A loop threonine stands out at the binding site of the target, a DUF4440 domain-containing protein: side chains from two helices of the starting minibinder converge on it. All structures here are computed, as is every verdict on whether an edit helps, harms or preserves binding.

Target: MDLTALTPVQRSLWSRVEELWQLGIAQDPEPVRRALHPDYCGWVTGTDAPHDRAAAVASVGPGSPRILGHRLEPLAVSVFEDMVGVVHYRYEADVETTAGAGRSVTGRWSEVYLRRNGEWTMISVSGGPDGER

Starting binder: MSPDERLRAIRRRYPAAFLGFPLLIIDLRDVIASGDPEIARRFRERLREYRRNARRNGYATPAFDALMRAMREELRRRFR

Co-folded model of the target and the binder:
Amino acid sequence: MDLTALTPVQRSLWSRVEELWQLGIAQDPEPVRRALHPDYCGWVTGTDAPHDRAAAVASVGPGSPRILGHRLEPLAVSVFEDMVGVVHYRYEADVETTAGAGRSVTGRWSEVYLRRNGEWTMISVSGGPDGER
Amino acid sequence: MSPDERLRAIRRRYPAAFLGFPLLIIDLRDVIASGDPEIARRFRERLREYRRNARRNGYATPAFDALMRAMREELRRRFR
């Protein structure tokens, strides 16, 4: 996808996606909590049930494998009524495992955002790493 | 049930997190494959930190605790 073809509102949505990745990489749960809507509900492919905001925030902090590098490939960046944003993208991440060897992980996310006062707050996700079986 | 089947069952019930960070099960699989007790010890510390962080942020459910216990049990099966 050509990012230079995005409208200003679409660009602001994509920038928020990039920012959330940086927040998660930093492993600091509080900025992540603020970026998620109180009624957030996501569902990772291959899991039994959706998860809530508390579960999402809990997954971010220390104890999670570190991401050493990443690359995002936007496939769709859509904005509805200047209010709802939907992104679909692929990712690749280099992950530091406990055994010490880097691991390349690829996957995809669909994410839904609500725009309030010029700021995008995440309300849902679907997707996750490839090879979920 | 085989080891691989048990890990898949844990993966299904993992309170799978947003942000491309549902990687703890991938790490556990590598730890088990390594067969190295020192790597297992490091992962136990990682798991303790993960649980402490979750509780500090208000996430403490019986389902989450059961998942943490299941991961520790897989380590015990492999390394004891």

Each round edits the parent, the best binder so far, and edits carry forward only where stated. Edited residues belong to the binder, and their contact partners to the target.

Round 1 makes P22->D in helix 2, against target P129, and Y50->F in helix 3, against target S59 and G63. The pair is predicted to improve binding and is kept. D22 still meets P129, while F50 adds G61 and S64, suggesting that a ring without a hydroxyl fits this glycine-rich loop better.

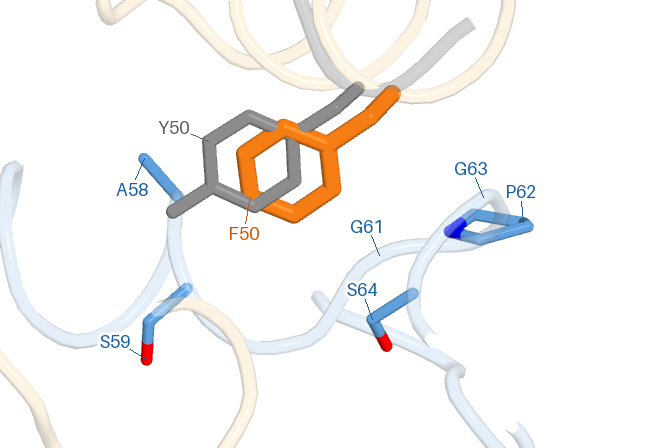
Y50->F beside target S59, G61, G63 and S64, with the old side chain gray, the new one orange and target residues blue. Throughout, dashed lines are the polar contacts of just the one model drawn; a bond that most other predictions lack is treated as absent in the text.

Round 2 combines G20->N, which grazes target S59 and S64, with R46->K, whose arginine hydrogen-bonds to T98 and the G63 backbone. Predicted binding is essentially unchanged. N20 rests on S59 and K46 retains only the T98 bond, so lysine may be an adequate substitute.

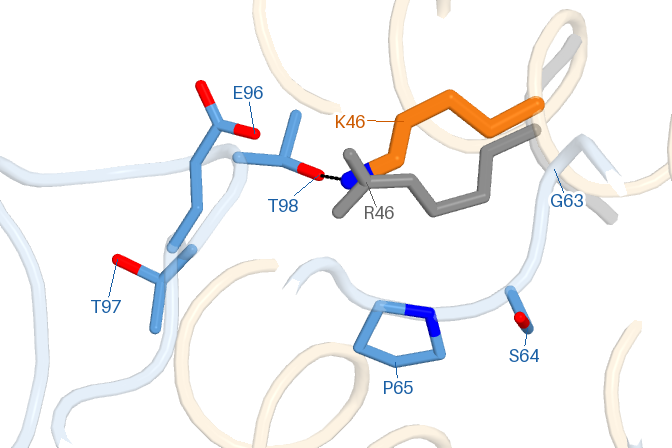
R46->K near target G63, P65 and T98.

Round 3 makes R11->E, D27->Q and N53->V. R11 bonds to the target's T45 backbone and touches E132, D27 bonds to T98's backbone and side chain, and N53 touches P62. By the model, the variant is far less likely to bind. Those hydrogen bonds disappear, Q27 turning to the E96 backbone, and E11 may also be repelled by E132.

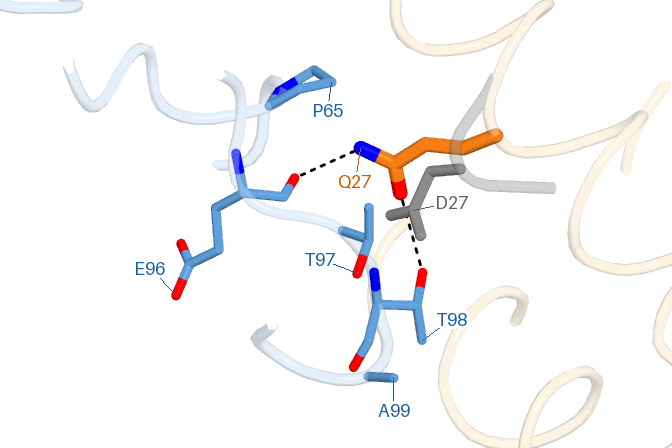
D27->Q beside target E96, T97 and T98.

Round 4 tries I26->A, against target R103 and V105, with D27->E at T98 and N53->S at P62. Together they are predicted to impair binding. E27 preserves the T98 bonds, whereas A26 trades its packing for a backbone bond to R103, so lost nonpolar bulk may contribute.

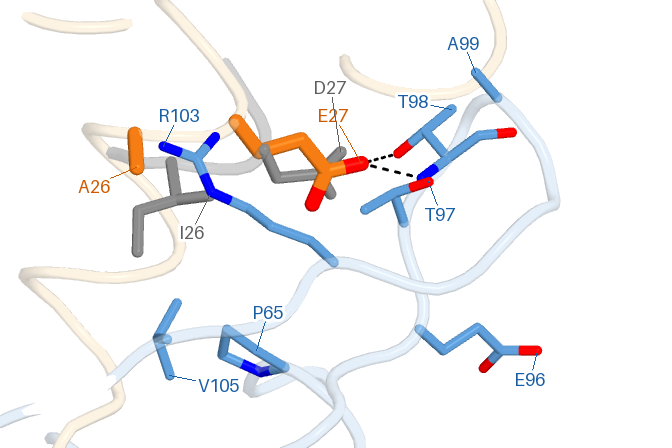
D27->E and I26->A near target T98, R103 and V105.

Round 5 makes F18->L in a loop contacting target V32, L36 and M122, plus D27->N at T98 and Y59->S at A58. Binding becomes less likely in the model. N27 still bonds to T98 and S59 still meets A58, but L18 reaches only V32. Reduced hydrophobic contact or the missing charge at 27 could be responsible.

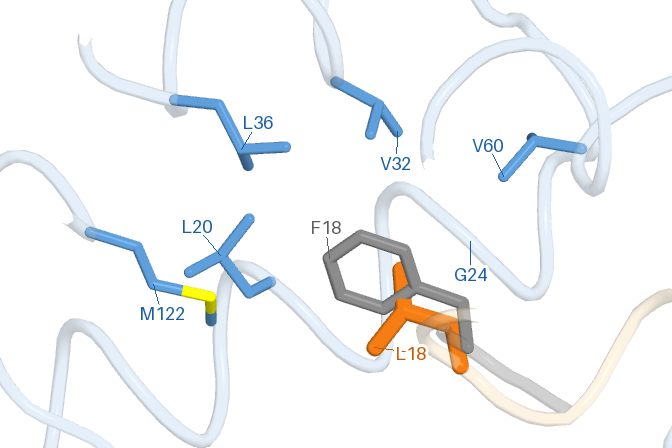
F18->L among target V32, L36 and M122.

Round 6 combines R11->K at target T45 and E132, I39->M at T98 and A99, and F50->Y on the glycine-rich loop. The prediction is impaired binding. K11 gains a salt bridge to E132 and M39 keeps its partners, but Y50 loses G61, again suggesting that the hydroxyl fits poorly.

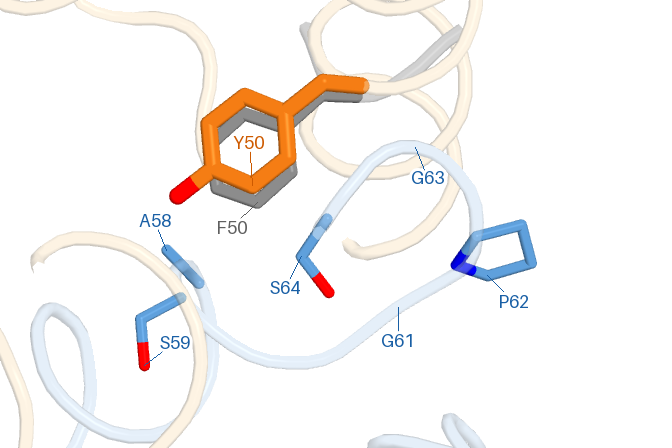
F50->Y beside target S59, G61 and G63.

Round 7 edits helix 2 with G20->N near target S64, F21->K at S59, and L24->T at S64 and P65. This variant is less likely to bind, by the model. Although N20 bonds to V60 and S64, K21 and T24 scarcely reach the target. Since N20 is tolerated in round 2, their lost packing is the likelier cause.

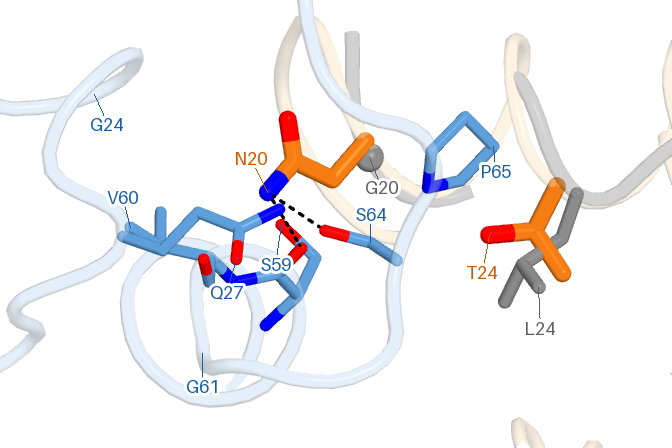
G20->N and L24->T near target V60, S64 and P65.

Round 8 brings together R11->I at target T45 and E132, L24->E at S64 and P65, and D27->N at T98. Modelled binding is severely impaired. I11 cannot supply the side-chain bond to T45, N27 loses the T98 bonds, and E24 puts a charge against nonpolar P65. Each could contribute.

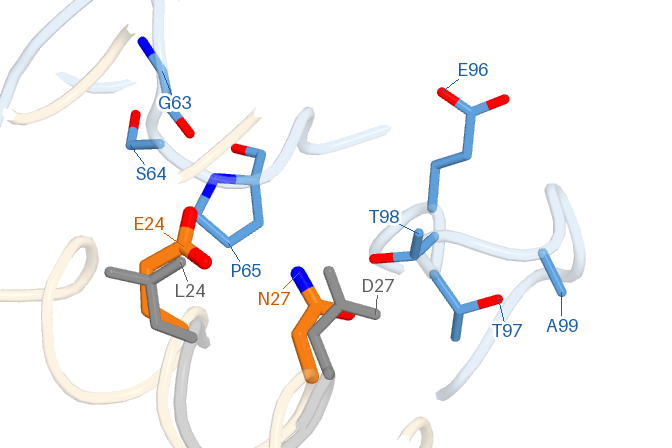
D27->N and L24->E near target S64, P65 and T98.

Round 9 makes R12->K, whose backbone pairs with that of target D48, and F18->M at V32, L36 and M122. The model finds binding about as likely as before. K12 retains the backbone bond and adds a salt bridge to D48, while M18 shifts to A56 and S59. Gains and losses may cancel.

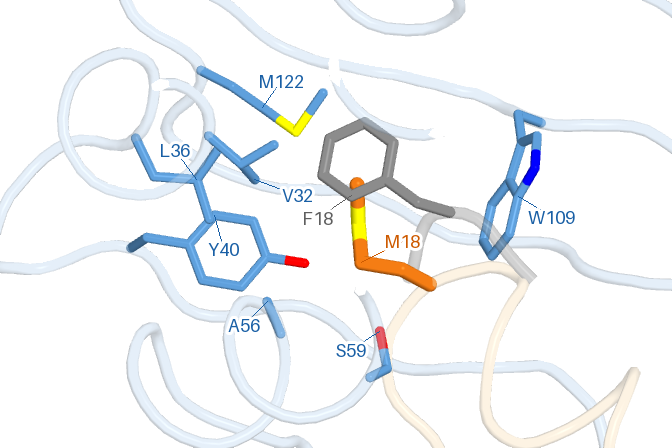
F18->M among target V32, L36, A56 and S59.

Round 10 tries I26->M at target R103 and V105, V31->K at T98, and F50->W on the glycine-rich loop. Binding is far less likely, by the model. M26 and K31 keep their partners, W50 exchanges G61 for P65, and binder A17 loses its backbone bond to target S59. The larger ring may disturb the fit, though its effect is not isolated.

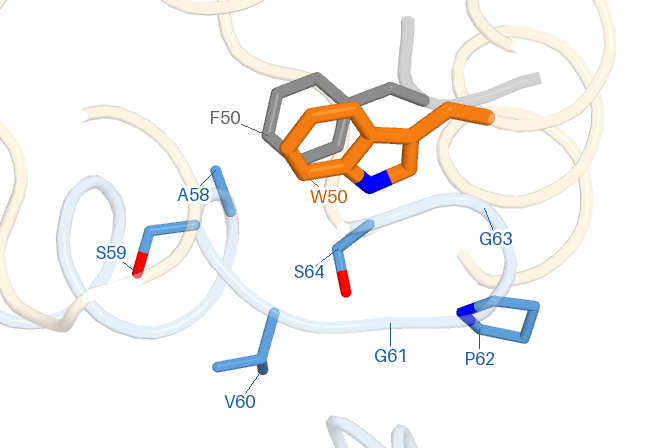
F50->W beside target S59, G61, G63 and S64.

Round 11 combines F21->M at target S59, I39->V at T98 and A99, and M68->F, which has no stable target contact. Predicted binding holds level. V39 keeps both partners, M21 only brushes S59 and F68 stays off the interface, suggesting some latitude for nonpolar replacements.

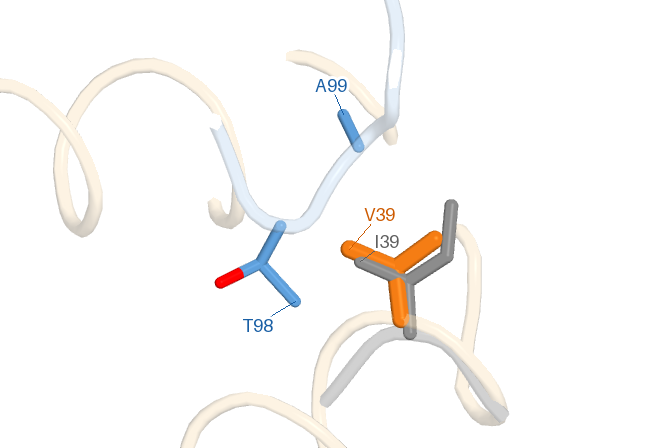
I39->V beside target T98 and A99.

Round 12 makes F21->Y at target S59, I26->L at R103 and V105, and E49->R at P62 and G63. The set is predicted to improve binding and becomes the parent. The edited residues gain no partners, but binder G20 and R46 form hydrogen bonds with target S64, and binder L23 takes over V105 from position 26. The benefit may therefore be indirect.

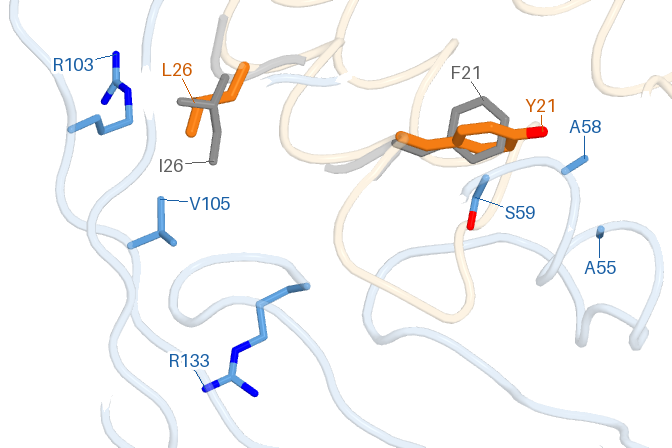
I26->L and F21->Y near target S59, R103 and V105.

Round 13 pairs A16->T, loosely near target V44, H51 and S59, with R46->L, whose arginine now bonds to G63, S64 and T98 and forms a salt bridge with E96. By the model, binding is less likely. T16 settles on V44, but L46 makes none of those polar interactions, which probably explains the decline.

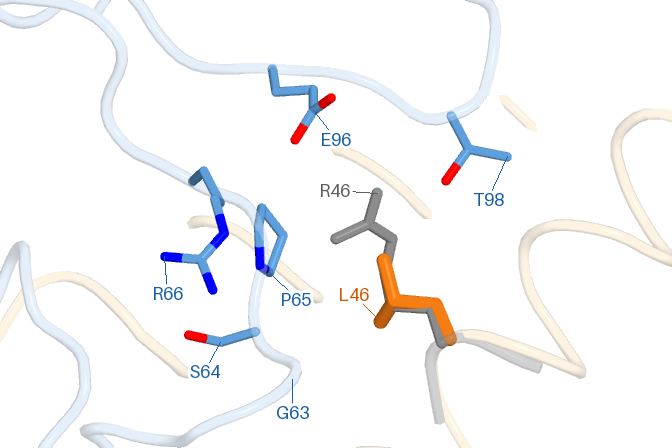
R46->L among target G63, S64, E96 and T98.

Round 14 tries A16->G near target H51, N53->Y at P62, and N57->K, which lacks a lasting partner. The prediction hardly moves. G16 makes a backbone bond to H51 and Y53 extends to P29 and G61, yet these added contacts bring no evident benefit.

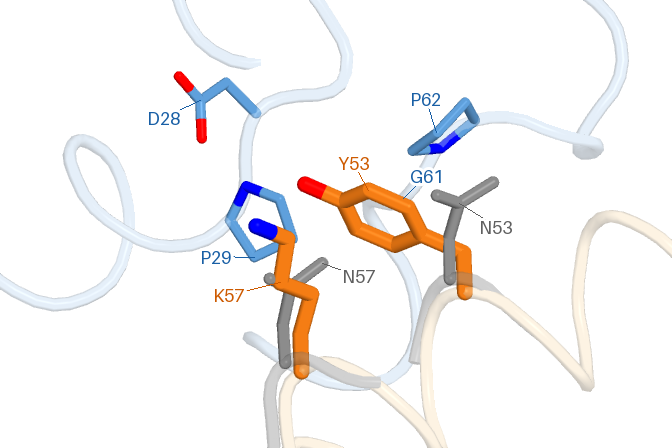
N53->Y and N57->K near target P29, G61 and P62.

Round 15 makes P3->A away from the interface, A16->G near target H51, and A17->S at H51 and A56. The result is more likely to bind, by the model, and all three edits are kept. S17 retains both partners and bonds through the backbone to S59, while binder P15 gains H51 and L19 gains P129. A more flexible loop may seat better, although G16 brings no net gain in round 14.

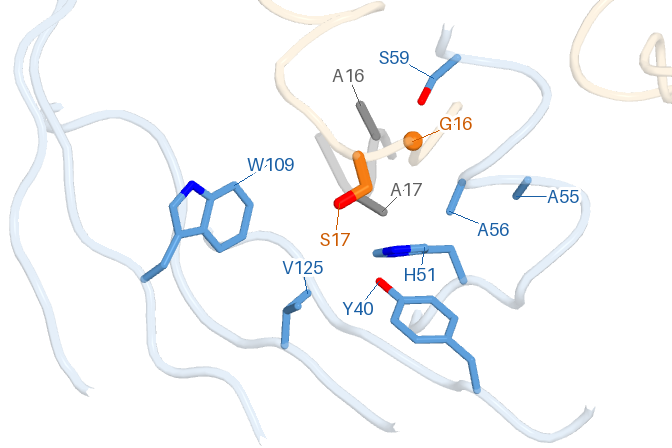
A17->S and A16->G near target H51, A56 and S59.

Round 16 combines R12->Y, backbone-paired with target D48, and T61->V at A54. A large impairment of binding is predicted. Y12 keeps the backbone bond and lies against T47 and D48, but V61 leaves A54 and binder R11 loses its salt bridge to target E132. The ring may displace the neighboring arginine.

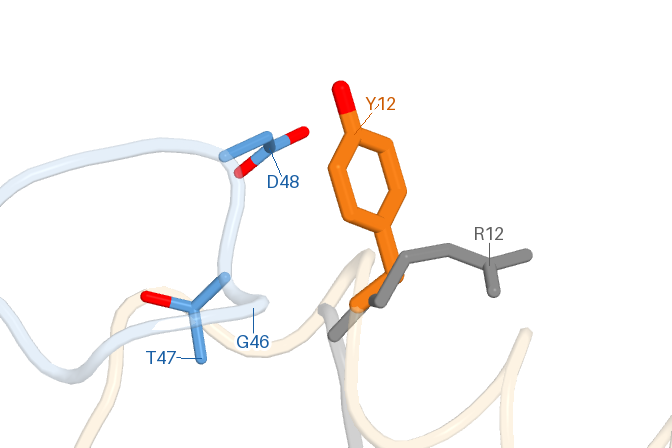
R12->Y beside target G46, T47 and D48.

Round 17 makes S17->D at target H51, A56 and S59, and I39->A at A99. The model makes binding far less likely. A39 still touches A99, whereas D17 keeps only A56, and binder R11 loses its T45 bond. A carboxylate is plausibly costly to bury here.

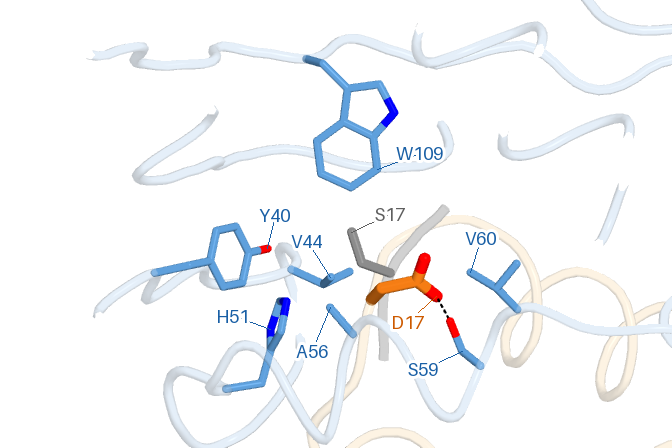
S17->D among target H51, A56 and S59.

Round 18 pairs Y21->F at target A58 and S59 with N53->H at P62. These edits are expected to impair binding. F21 keeps its partners and H53 adds P29, but binder G20 loses its S64 bond and R49 leaves P62 and G63. As in round 12, the G20 bond accompanies Y21, hinting that tyrosine helps position helix 2.

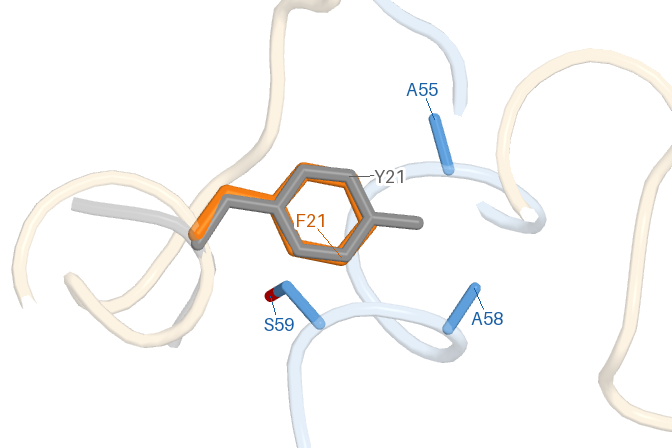
Y21->F beside target A55, A58 and S59.

The best design overall comes from round 15 and carries P3->A, A16->G, A17->S, F21->Y, P22->D, I26->L, E49->R and Y50->F. Its interface is modelled with confidence, and it is predicted to be far more likely to bind than the start.

Final binder: MSADERLRAIRRRYPGSFLGYDLLILDLRDVIASGDPEIARRFRERLRRFRRNARRNGYATPAFDALMRAMREELRRRFR

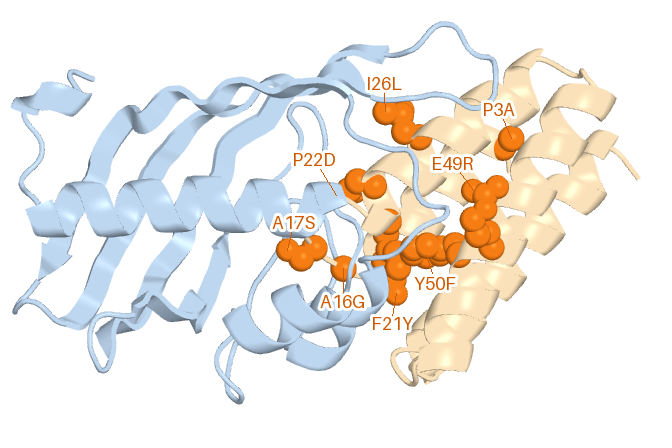
The final complex, with the target pale blue, the binder pale orange and side chains that differ from the start as orange spheres.

The predictions favor a binder that holds the target's loops through polar anchors: arginine at 11 for T45 and E132, aspartate at 27 for T98, and a long, positive hydrogen-bond donor at 46. Between these anchors, they favor small uncharged residues at 16 and 17, tyrosine at 21, and phenylalanine at 50 against the glycine-rich loop. Binder F18, L19, L23, L24 and L26 supply nonpolar packing. Because every round combines edits, these preferences remain inferences. The predictions weigh against replacing R11 or D27, putting an acid at 17, a polar side chain at 24 or a nonpolar one at 46, and introducing a ring at 12 or a larger one at 50.